Substitutions in a minibinder against a Chloroflexota aspartyl-tRNA amidotransferase

The target is an aspartyl-tRNA amidotransferase from Chloroflexota, or possibly one domain of it.

Target sequence: MSLKERLKQDLQEAMRARDERRKTTLRLLLDAIHKAEIPSKKEAEAGEGPPRKELNEDDILQAVASEAKRRRDAITEFGKAKREDLVAQEEAELAIIMGYLPAQLSREEIEALAREVIQELGASDISQMGRVMGALMPRVKGRAEGGVVSQVVREILSGGD

Starting binder sequence: MSLEERIEEVVEREKRRLVEEVLEYYRRSGYEVGKVKQVKLDAVVAEPDKDGYVSVFLALRVTIEIPDDEDPEHLILEQAKVRVPVR

In silico complex, binder last:
């Protein structure tokens, strides 16, 4: 069963259960996937591709991960403003979204992968950050946030274990 | 114009822009959007930023109706962060 089909089934279940938070979150996810199927303004003006793009499973996963990132960004902004009521609401929705992403890598696992890639490339300092990230990000796809990965790589390359 | 009035103007401008962006996306794929059922501004927060600026973050939920869809009610979260000059 595809992720999109699973989301549709879970939405129907949330509607039957009258679980408003889960219903709202799942609807937002499905609509985010739907929006990602639509070409950007640049793509449409260039006349490239069909009116709707076909998304593979990795594209759908990326749309779900982007919604998780939106929640994290909101949590940061609401936390800065000391709006803990809004933080709690976003955290509850984030928890639901995270249930549709693959198991996340721990920091230790990210460090191990980063050190492996750094060793493979012979990278020795921060100037090689881009090379390391380019080789590492495909290995973590969907299982770690780019911001967390980049922080780990920076710490390793600068010697800040 | 006061900083508060400038922030209010920016929020209203961004709210309209985000709603239009939602409508444009759906229409570009061939949807016939029936109406905007609701625009709910969930939050506006403004915090000092770099010297001479205030950072404004807004989050809103747009509910649209697409009559020809199996599930005609669509809910879209939009958010934006904008820097507003203090002077």
């Amino acid at each position: 069963m595809s992720l999109k089909e699973r989301l549709k089934q879970d939405l129907q279940e949330a509607m039957r259960a009258r679980d408003e938070r889960r219903k709202t979150t799942l609807r937002l996810l499905l609509d985010a996937i739907h929006k990602a199927e639509i070409p950007s303004k640049k793509e449409a003006e260039a006349g490239e591709g069909p009116p709707r793009k076909e998304l593979n499973e990795d594209d759908i996963l990326q749309a779900v991960a982007s919604e998780a990132k939106r929640r994290r960004d909101a949590i940061t902004e609401f936390g800065k403003a000391k709006r803990e009521d809004l933080v709690a609401q976003e955290e509850a929705e984030l928890a639901i979204i995270m249930g549709y992403l693959p198991a996340q890598l721990s920091r230790e696992e990210i460090e191990a992968l980063a050190r492996e890639v750094i060793q493979e490339l012979g990278a020795s300092d921060i100037s090689q950050m881009g090379r390391v990230m380019g080789a590492l990000m495909p290995r973590v796809k969907g299982r770690a946030e780019g911001g967390v990965v980049s922080q780990v790589v920076r710490e390793i390359l600068s010697g800040g274990d | 114009m006061s900083l508060e009035e400038r922030i209010e103007e920016v929020v209203e401008r961004e709210k309209r822009r985000l709603v239009e962006e939602v409508l444009e996306y759906y229409r570009r794929s061939g949807y016939e959007v029936g109406k905007v059922k609701q625009v709910k501004l969930d939050a506006v927060v403004a915090e000092p930023d770099k010297d001479g600026y205030v950072s404004v973050f807004l989050a809103l939920r747009v509910t649209i109706e697409i009559p020809d869809d199996e599930d005609p009610e669509h809910l879209i979260l939009e958010q934006a962060k904008v820097r507003v000059p203090v002077r």

All structures and effects on binding described here were predicted by computer, and none was measured.

Mutant 1. Following A59R, the complex with the target was predicted to be far more stable. In the starting design, A59 on the binder's second strand only grazed the target's F78. The arginine packed against target A74 and F78 and formed a salt bridge with E90, although it also came near the like-charged R71. Arginine probably suited this site because its long stem can lie along a nonpolar surface while its tip reaches a carboxylate. The binder's first strand adjusted as well, with D42 meeting target L86 and V44 meeting F78 and A81, while A43 and V45 gave up some packing. A59R was carried forward as the template, the best design so far.

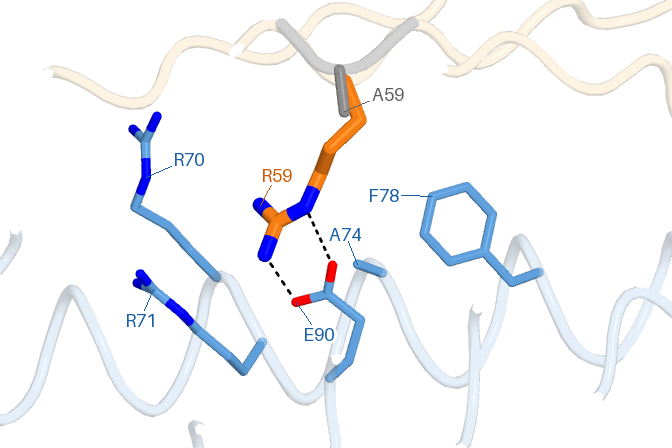
A59R with target R70, R71, A74, F78 and E90, showing the old side chain in gray, the new one in orange and the target's residues in blue. These views use one predicted model apiece and draw its polar contacts as dashes; a bond that most other predictions lack is treated as absent in the text.

Mutant 2. The L75N/Q79W variant was dropped, as it was predicted to bind worse than the template. Both positions lie on the binder's third strand. L75 had packed on target T24 and L28; asparagine kept L28 and the backbone hydrogen bond to target D31, but lost T24. Q79 had packed on target R70, and tryptophan extended this to A74 and F78, while binder R59 left A74 and gained a salt bridge with E93. A polar amide beside the target's L28 may have been costly, or the bulky indole may have crowded R59. The pair did not separate these possibilities.

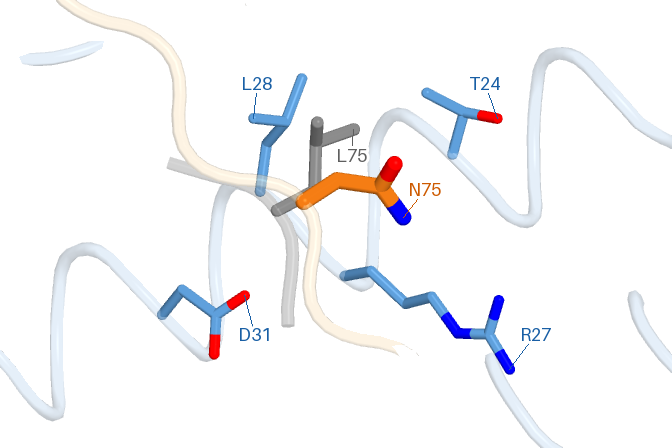
L75N with target T24, R27, L28 and D31.

Mutant 3. H74L likely made the binder neither tighter nor looser than the template, according to the prediction. On the third strand, H74 had packed on the target's D31 and hydrogen-bonded to it. Leucine could not make that bond, but it kept the packing and also reached target H34. Either the exposed hydrogen bond was worth little or the added packing made up for it. The substitution was not kept.

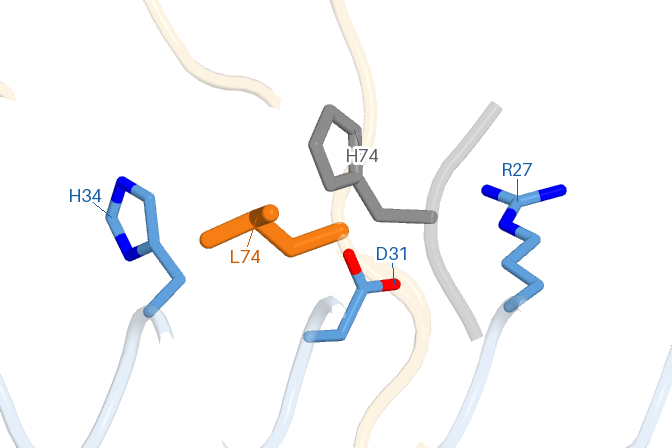
H74L with target R27, D31 and H34.

Mutant 4. Relative to the template, V45P gave an equivalent predicted binder and was not retained. V45, on the first strand, had been only lightly in touch with target A81, and proline made no lasting contact. Proline removes a backbone hydrogen-bond donor and often disturbs a strand, so its tolerance suggested that the interface asked little of this position.

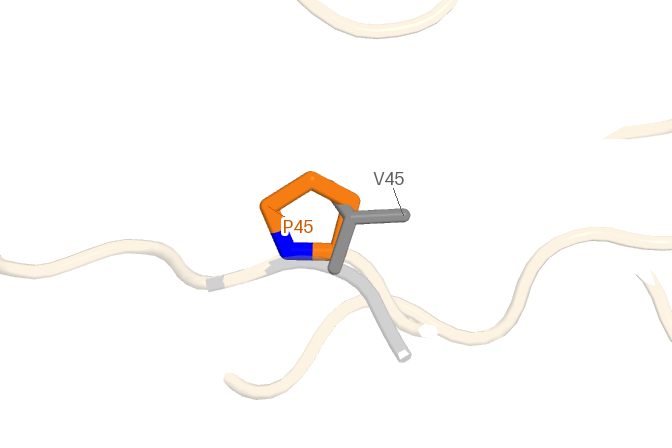
V45P, with no target residue near enough to be drawn.

Mutant 5. Following V45I/D71Y, the modelled complex was less stable, and the template stood. Isoleucine at binder position 45 turned a slight contact into packing on target F78 and A81, although the nearby D42 and V44 lost contacts. In a binder loop, D71 had formed a salt bridge with the target's R27; tyrosine replaced this with packing on L11, M15 and R27. Removing the arginine's charged partner was a plausible cause of the decline, but the shift along the first strand could also have contributed.

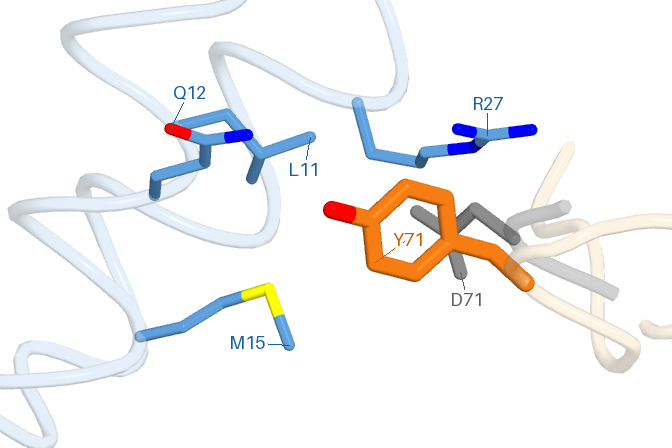
D71Y with target L11, Q12, M15 and R27.

Mutant 6. The F57K/L77H variant was predicted to bind far worse and was dropped. F57, on the second strand, had packed on target A74, E77 and F78. Lysine touched the same residues, but a flexible, charged chain probably covered the alanine and phenylalanine less well than an aromatic ring. On the third strand, L77 had only skimmed target L28, E67, R70 and R71, whereas histidine packed on T24 and hydrogen-bonded to E93. Binder R61 also lost its salt bridge with target E90. Neither substitution was tested alone, so the large loss could not be assigned to one.

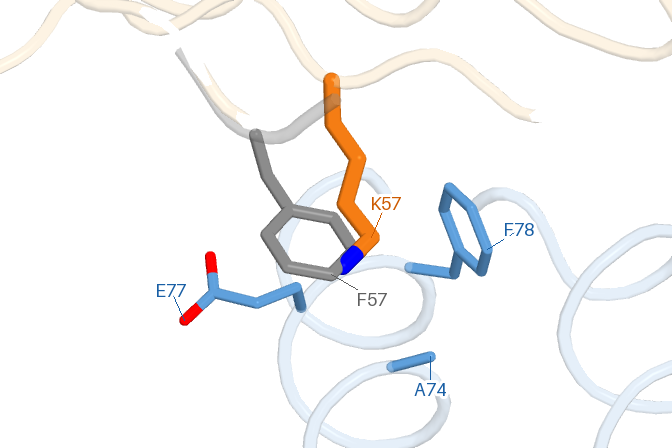
F57K with target A74, E77 and F78.

Mutant 7. By prediction, Y31H/D42E likely left binding neither tighter nor looser. The binder's loop residue Y31 had packed on target H34 and R52 and hydrogen-bonded to R52, which the smaller histidine scarcely reached. D42, on the first strand, had lain against target F78 and L86, while glutamate found no steady partner. Binder A43 and V45 took up packing on F78, which may have compensated. The original contacts appeared dispensable, and the template was unchanged.

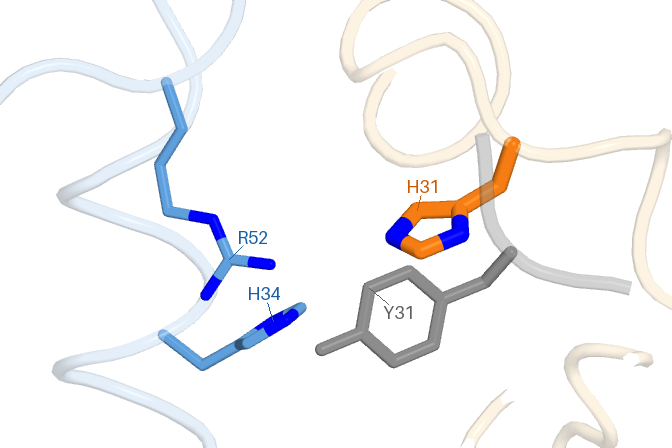
Y31H with target H34 and R52.

Mutant 8. Relative to the template, S29I/L77N made an equivalent binder in the model and was not adopted. Isoleucine at position 29 of the binder's helix packed on target I38, as serine had, so the larger nonpolar group found no new partner. Asparagine at 77 stayed in marginal contact with target L28, R70 and R71, much like leucine. That position 77 accepted a polar residue made F57K the likelier cause of the loss in mutant 6, although histidine might have brought problems of its own.

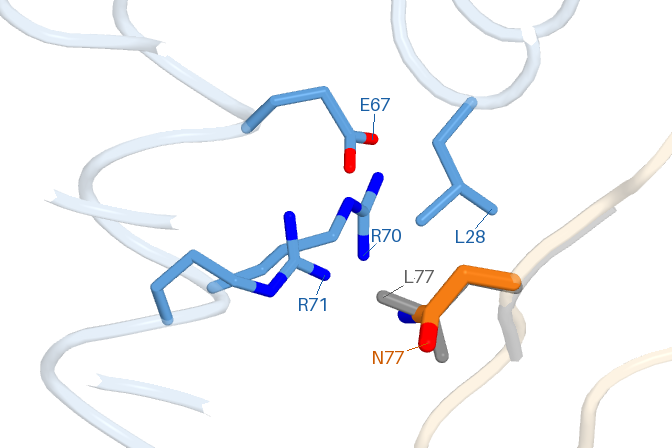
L77N with target L28, E67, R70 and R71.

Mutant 9. Following Y25R/L75I, the complex was computed to be about equally stable, and neither substitution was kept. Y25, on the binder's helix, had packed on target K35. Arginine kept that contact and added I38, but placed a positive charge near the lysine, so these effects may have cancelled. Isoleucine at 75 preserved the packing on target L28 and the backbone hydrogen bond to D31, while exchanging T24 for R27. Since T24 was also lost here, its loss alone seemed a poor explanation for mutant 2.

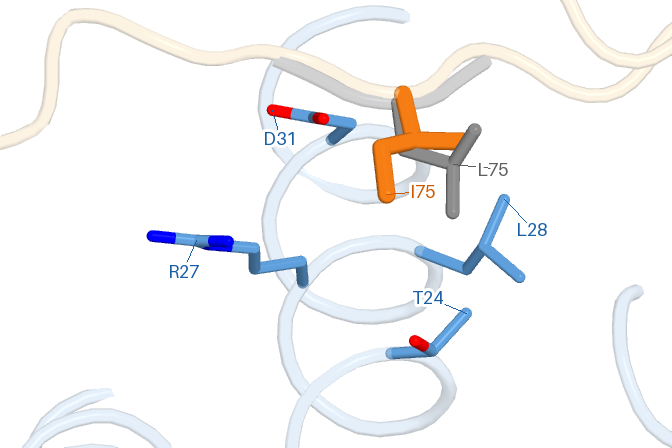
L75I with target T24, R27, L28 and D31.

Mutant 10. The K40I/Q79Y variant was a keeper, predicted to bind better than the template. K40, on the first strand, had just brushed target Q89, and isoleucine made no steady contact. Tyrosine at 79 kept the glutamine's packing on target R70, added A74 and E90, and hydrogen-bonded to E90. Binder R59 left A74 and gained a salt bridge with E93, while R61 lost its bridge with E90. The contacts pointed to the tyrosine, whose hydroxyl made a bond that tryptophan had not made in mutant 2, but a contribution from K40I could not be excluded. Both substitutions joined A59R in the new template.

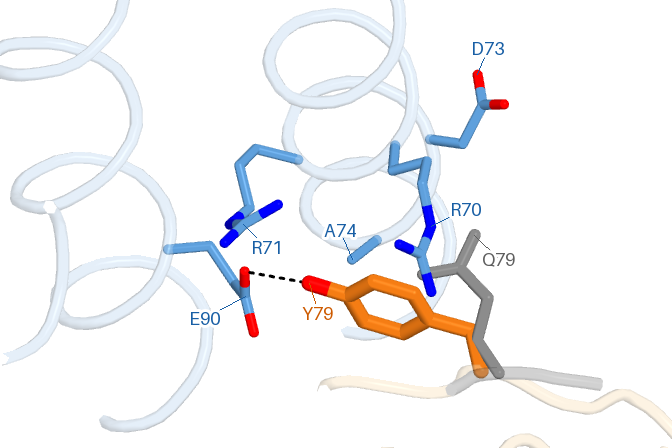
Q79Y with target R70, R71, D73, A74 and E90.

Mutant 11. R28Y/Y31D was expected to make the binder neither tighter nor looser than this template. R28, on the binder's helix, had hydrogen-bonded to the backbone of target P39; tyrosine instead packed on target K41 and A44. At binder position 31, aspartate gave up the tyrosine's packing on target H34 for a salt bridge with R52. The flexible, exposed loop residues on this side of the target may accept either kind of contact. The pair was not carried forward.

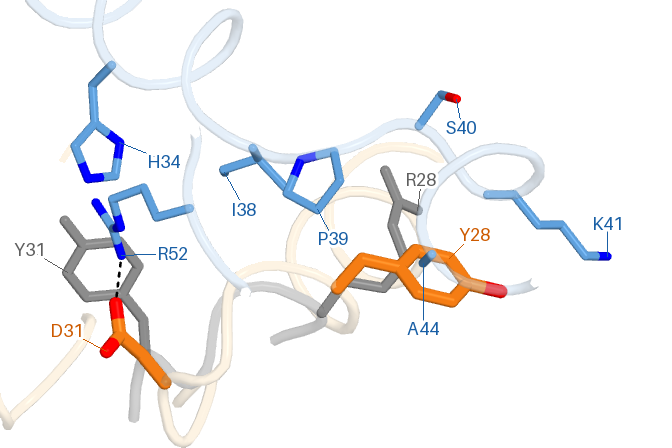
R28Y/Y31D with target H34, I38, P39, K41, A44 and R52.

Mutant 12. Relative to the template, D68N left predicted binding about the same and was not kept. Neither aspartate nor asparagine at this binder loop position made steady contact with the target, so removing the charge had no evident interaction to help or harm.

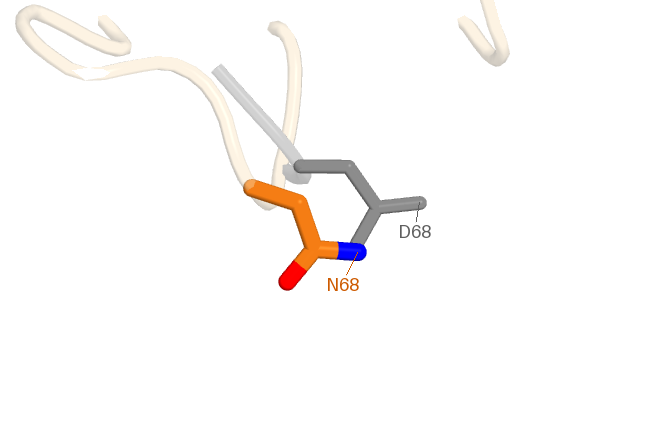
D68N, with no target residue within drawing range.

Mutant 13. Following Y26W, the predicted stability of the complex was essentially unchanged. Both aromatic side chains packed from the binder's helix onto target H34, and the larger ring reached nothing new. Elsewhere, binder L77 gained packing on target L28 and binder H74 lost packing on D31. Tyrosine seemed large enough for this contact and stayed in the template.

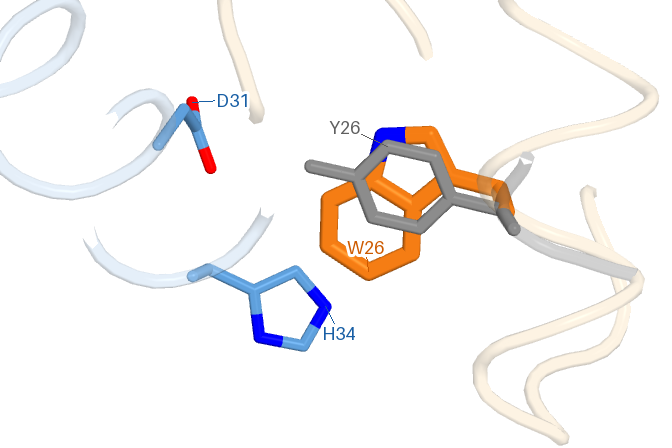
Y26W with target D31 and H34.

Mutant 14. The V44A/V45P variant brought no predicted gain or loss and was set aside. On the first strand, V44 had packed on target F78, A81 and R83, and alanine kept only F78. Proline at 45 lightly touched A81, where valine had made no steady contact. Binder R59 lost its packing on target E90 and its salt bridge with E93, but hydrogen-bonded to Q89 and moved clear of R71. That exchange may have been roughly even, and the valine's wider packing appeared unnecessary.

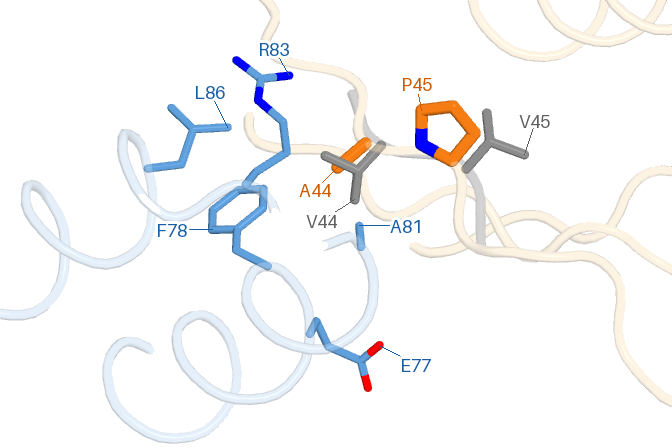
V44A/V45P with target E77, F78, A81, R83 and L86.

Mutant 15. D42P likely made the binder no tighter or looser in the model. Proline packed on target L86 from the first strand, just as aspartate had, which suggested that this contact did not depend on the charge. Binder E73 gained a backbone hydrogen bond to target R27 without evident benefit. The template was retained.

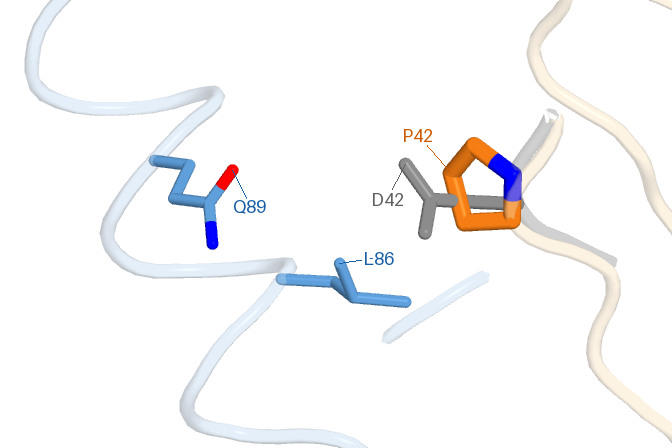
D42P with target L86 and Q89.

Mutant 16. Relative to the template, A43E/V45S produced an equivalent predicted binder and was not kept. Glutamate at 43 only grazed target R83, as alanine had, and formed no salt bridge. Serine at 45 made slight contact with A81. Binder R59 again shifted toward target Q89, while R61 took over the salt bridge with E93. These first-strand side chains probably lay too far out for their added polarity to matter.

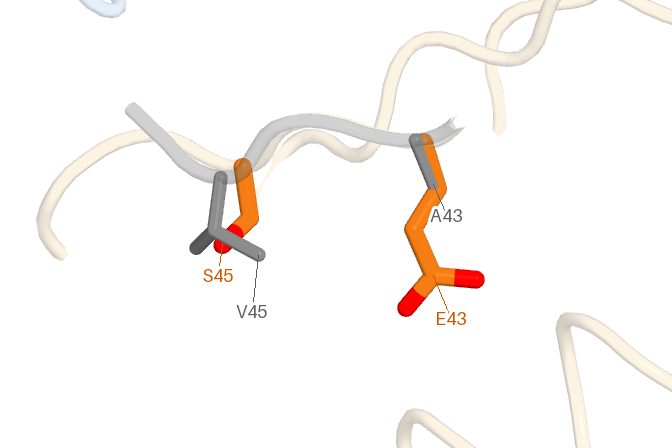
A43E/V45S, with no target residue close enough to be shown.

The best design overall was mutant 10, carrying K40I/A59R/Q79Y. It was predicted to bind far better than the starting design, with a confidently modelled interface.

Final binder sequence: MSLEERIEEVVEREKRRLVEEVLEYYRRSGYEVGKVKQVILDAVVAEPDKDGYVSVFLRLRVTIEIPDDEDPEHLILEYAKVRVPVR

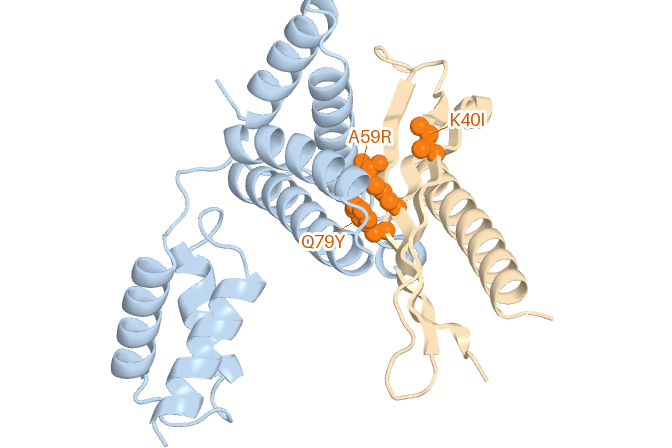
The whole final complex, with the target in pale blue, the binder in pale orange and the side chains that differ from the start as orange spheres.

The predictions favored a binder that covered the target's helical surface around A74 and F78 and reached the acidic E90 and E93 beside it. The firmest evidence was for arginine at binder position 59, which alone gave a large predicted gain and combined nonpolar packing with charge pairing. Tyrosine at 79, packing on target R70 and A74 and hydrogen-bonding to E90, was favored together with K40I. The results also supported keeping an aromatic ring at 57 against target F78, an acid at 71 opposite R27, and an aliphatic side chain at 75 against L28, with its backbone bonded to target D31. These preferences were inferred from paired substitutions.

The combinations to avoid, by prediction, were F57K/L77H above all, then L75N/Q79W and V45I/D71Y, even though each made new contacts. The substitutions tried at binder positions 25, 26, 28, 29, 31, 42 to 44, 68 and 74 left predicted binding about level, as did proline or serine at 45, so these positions offered latitude but no evident gain.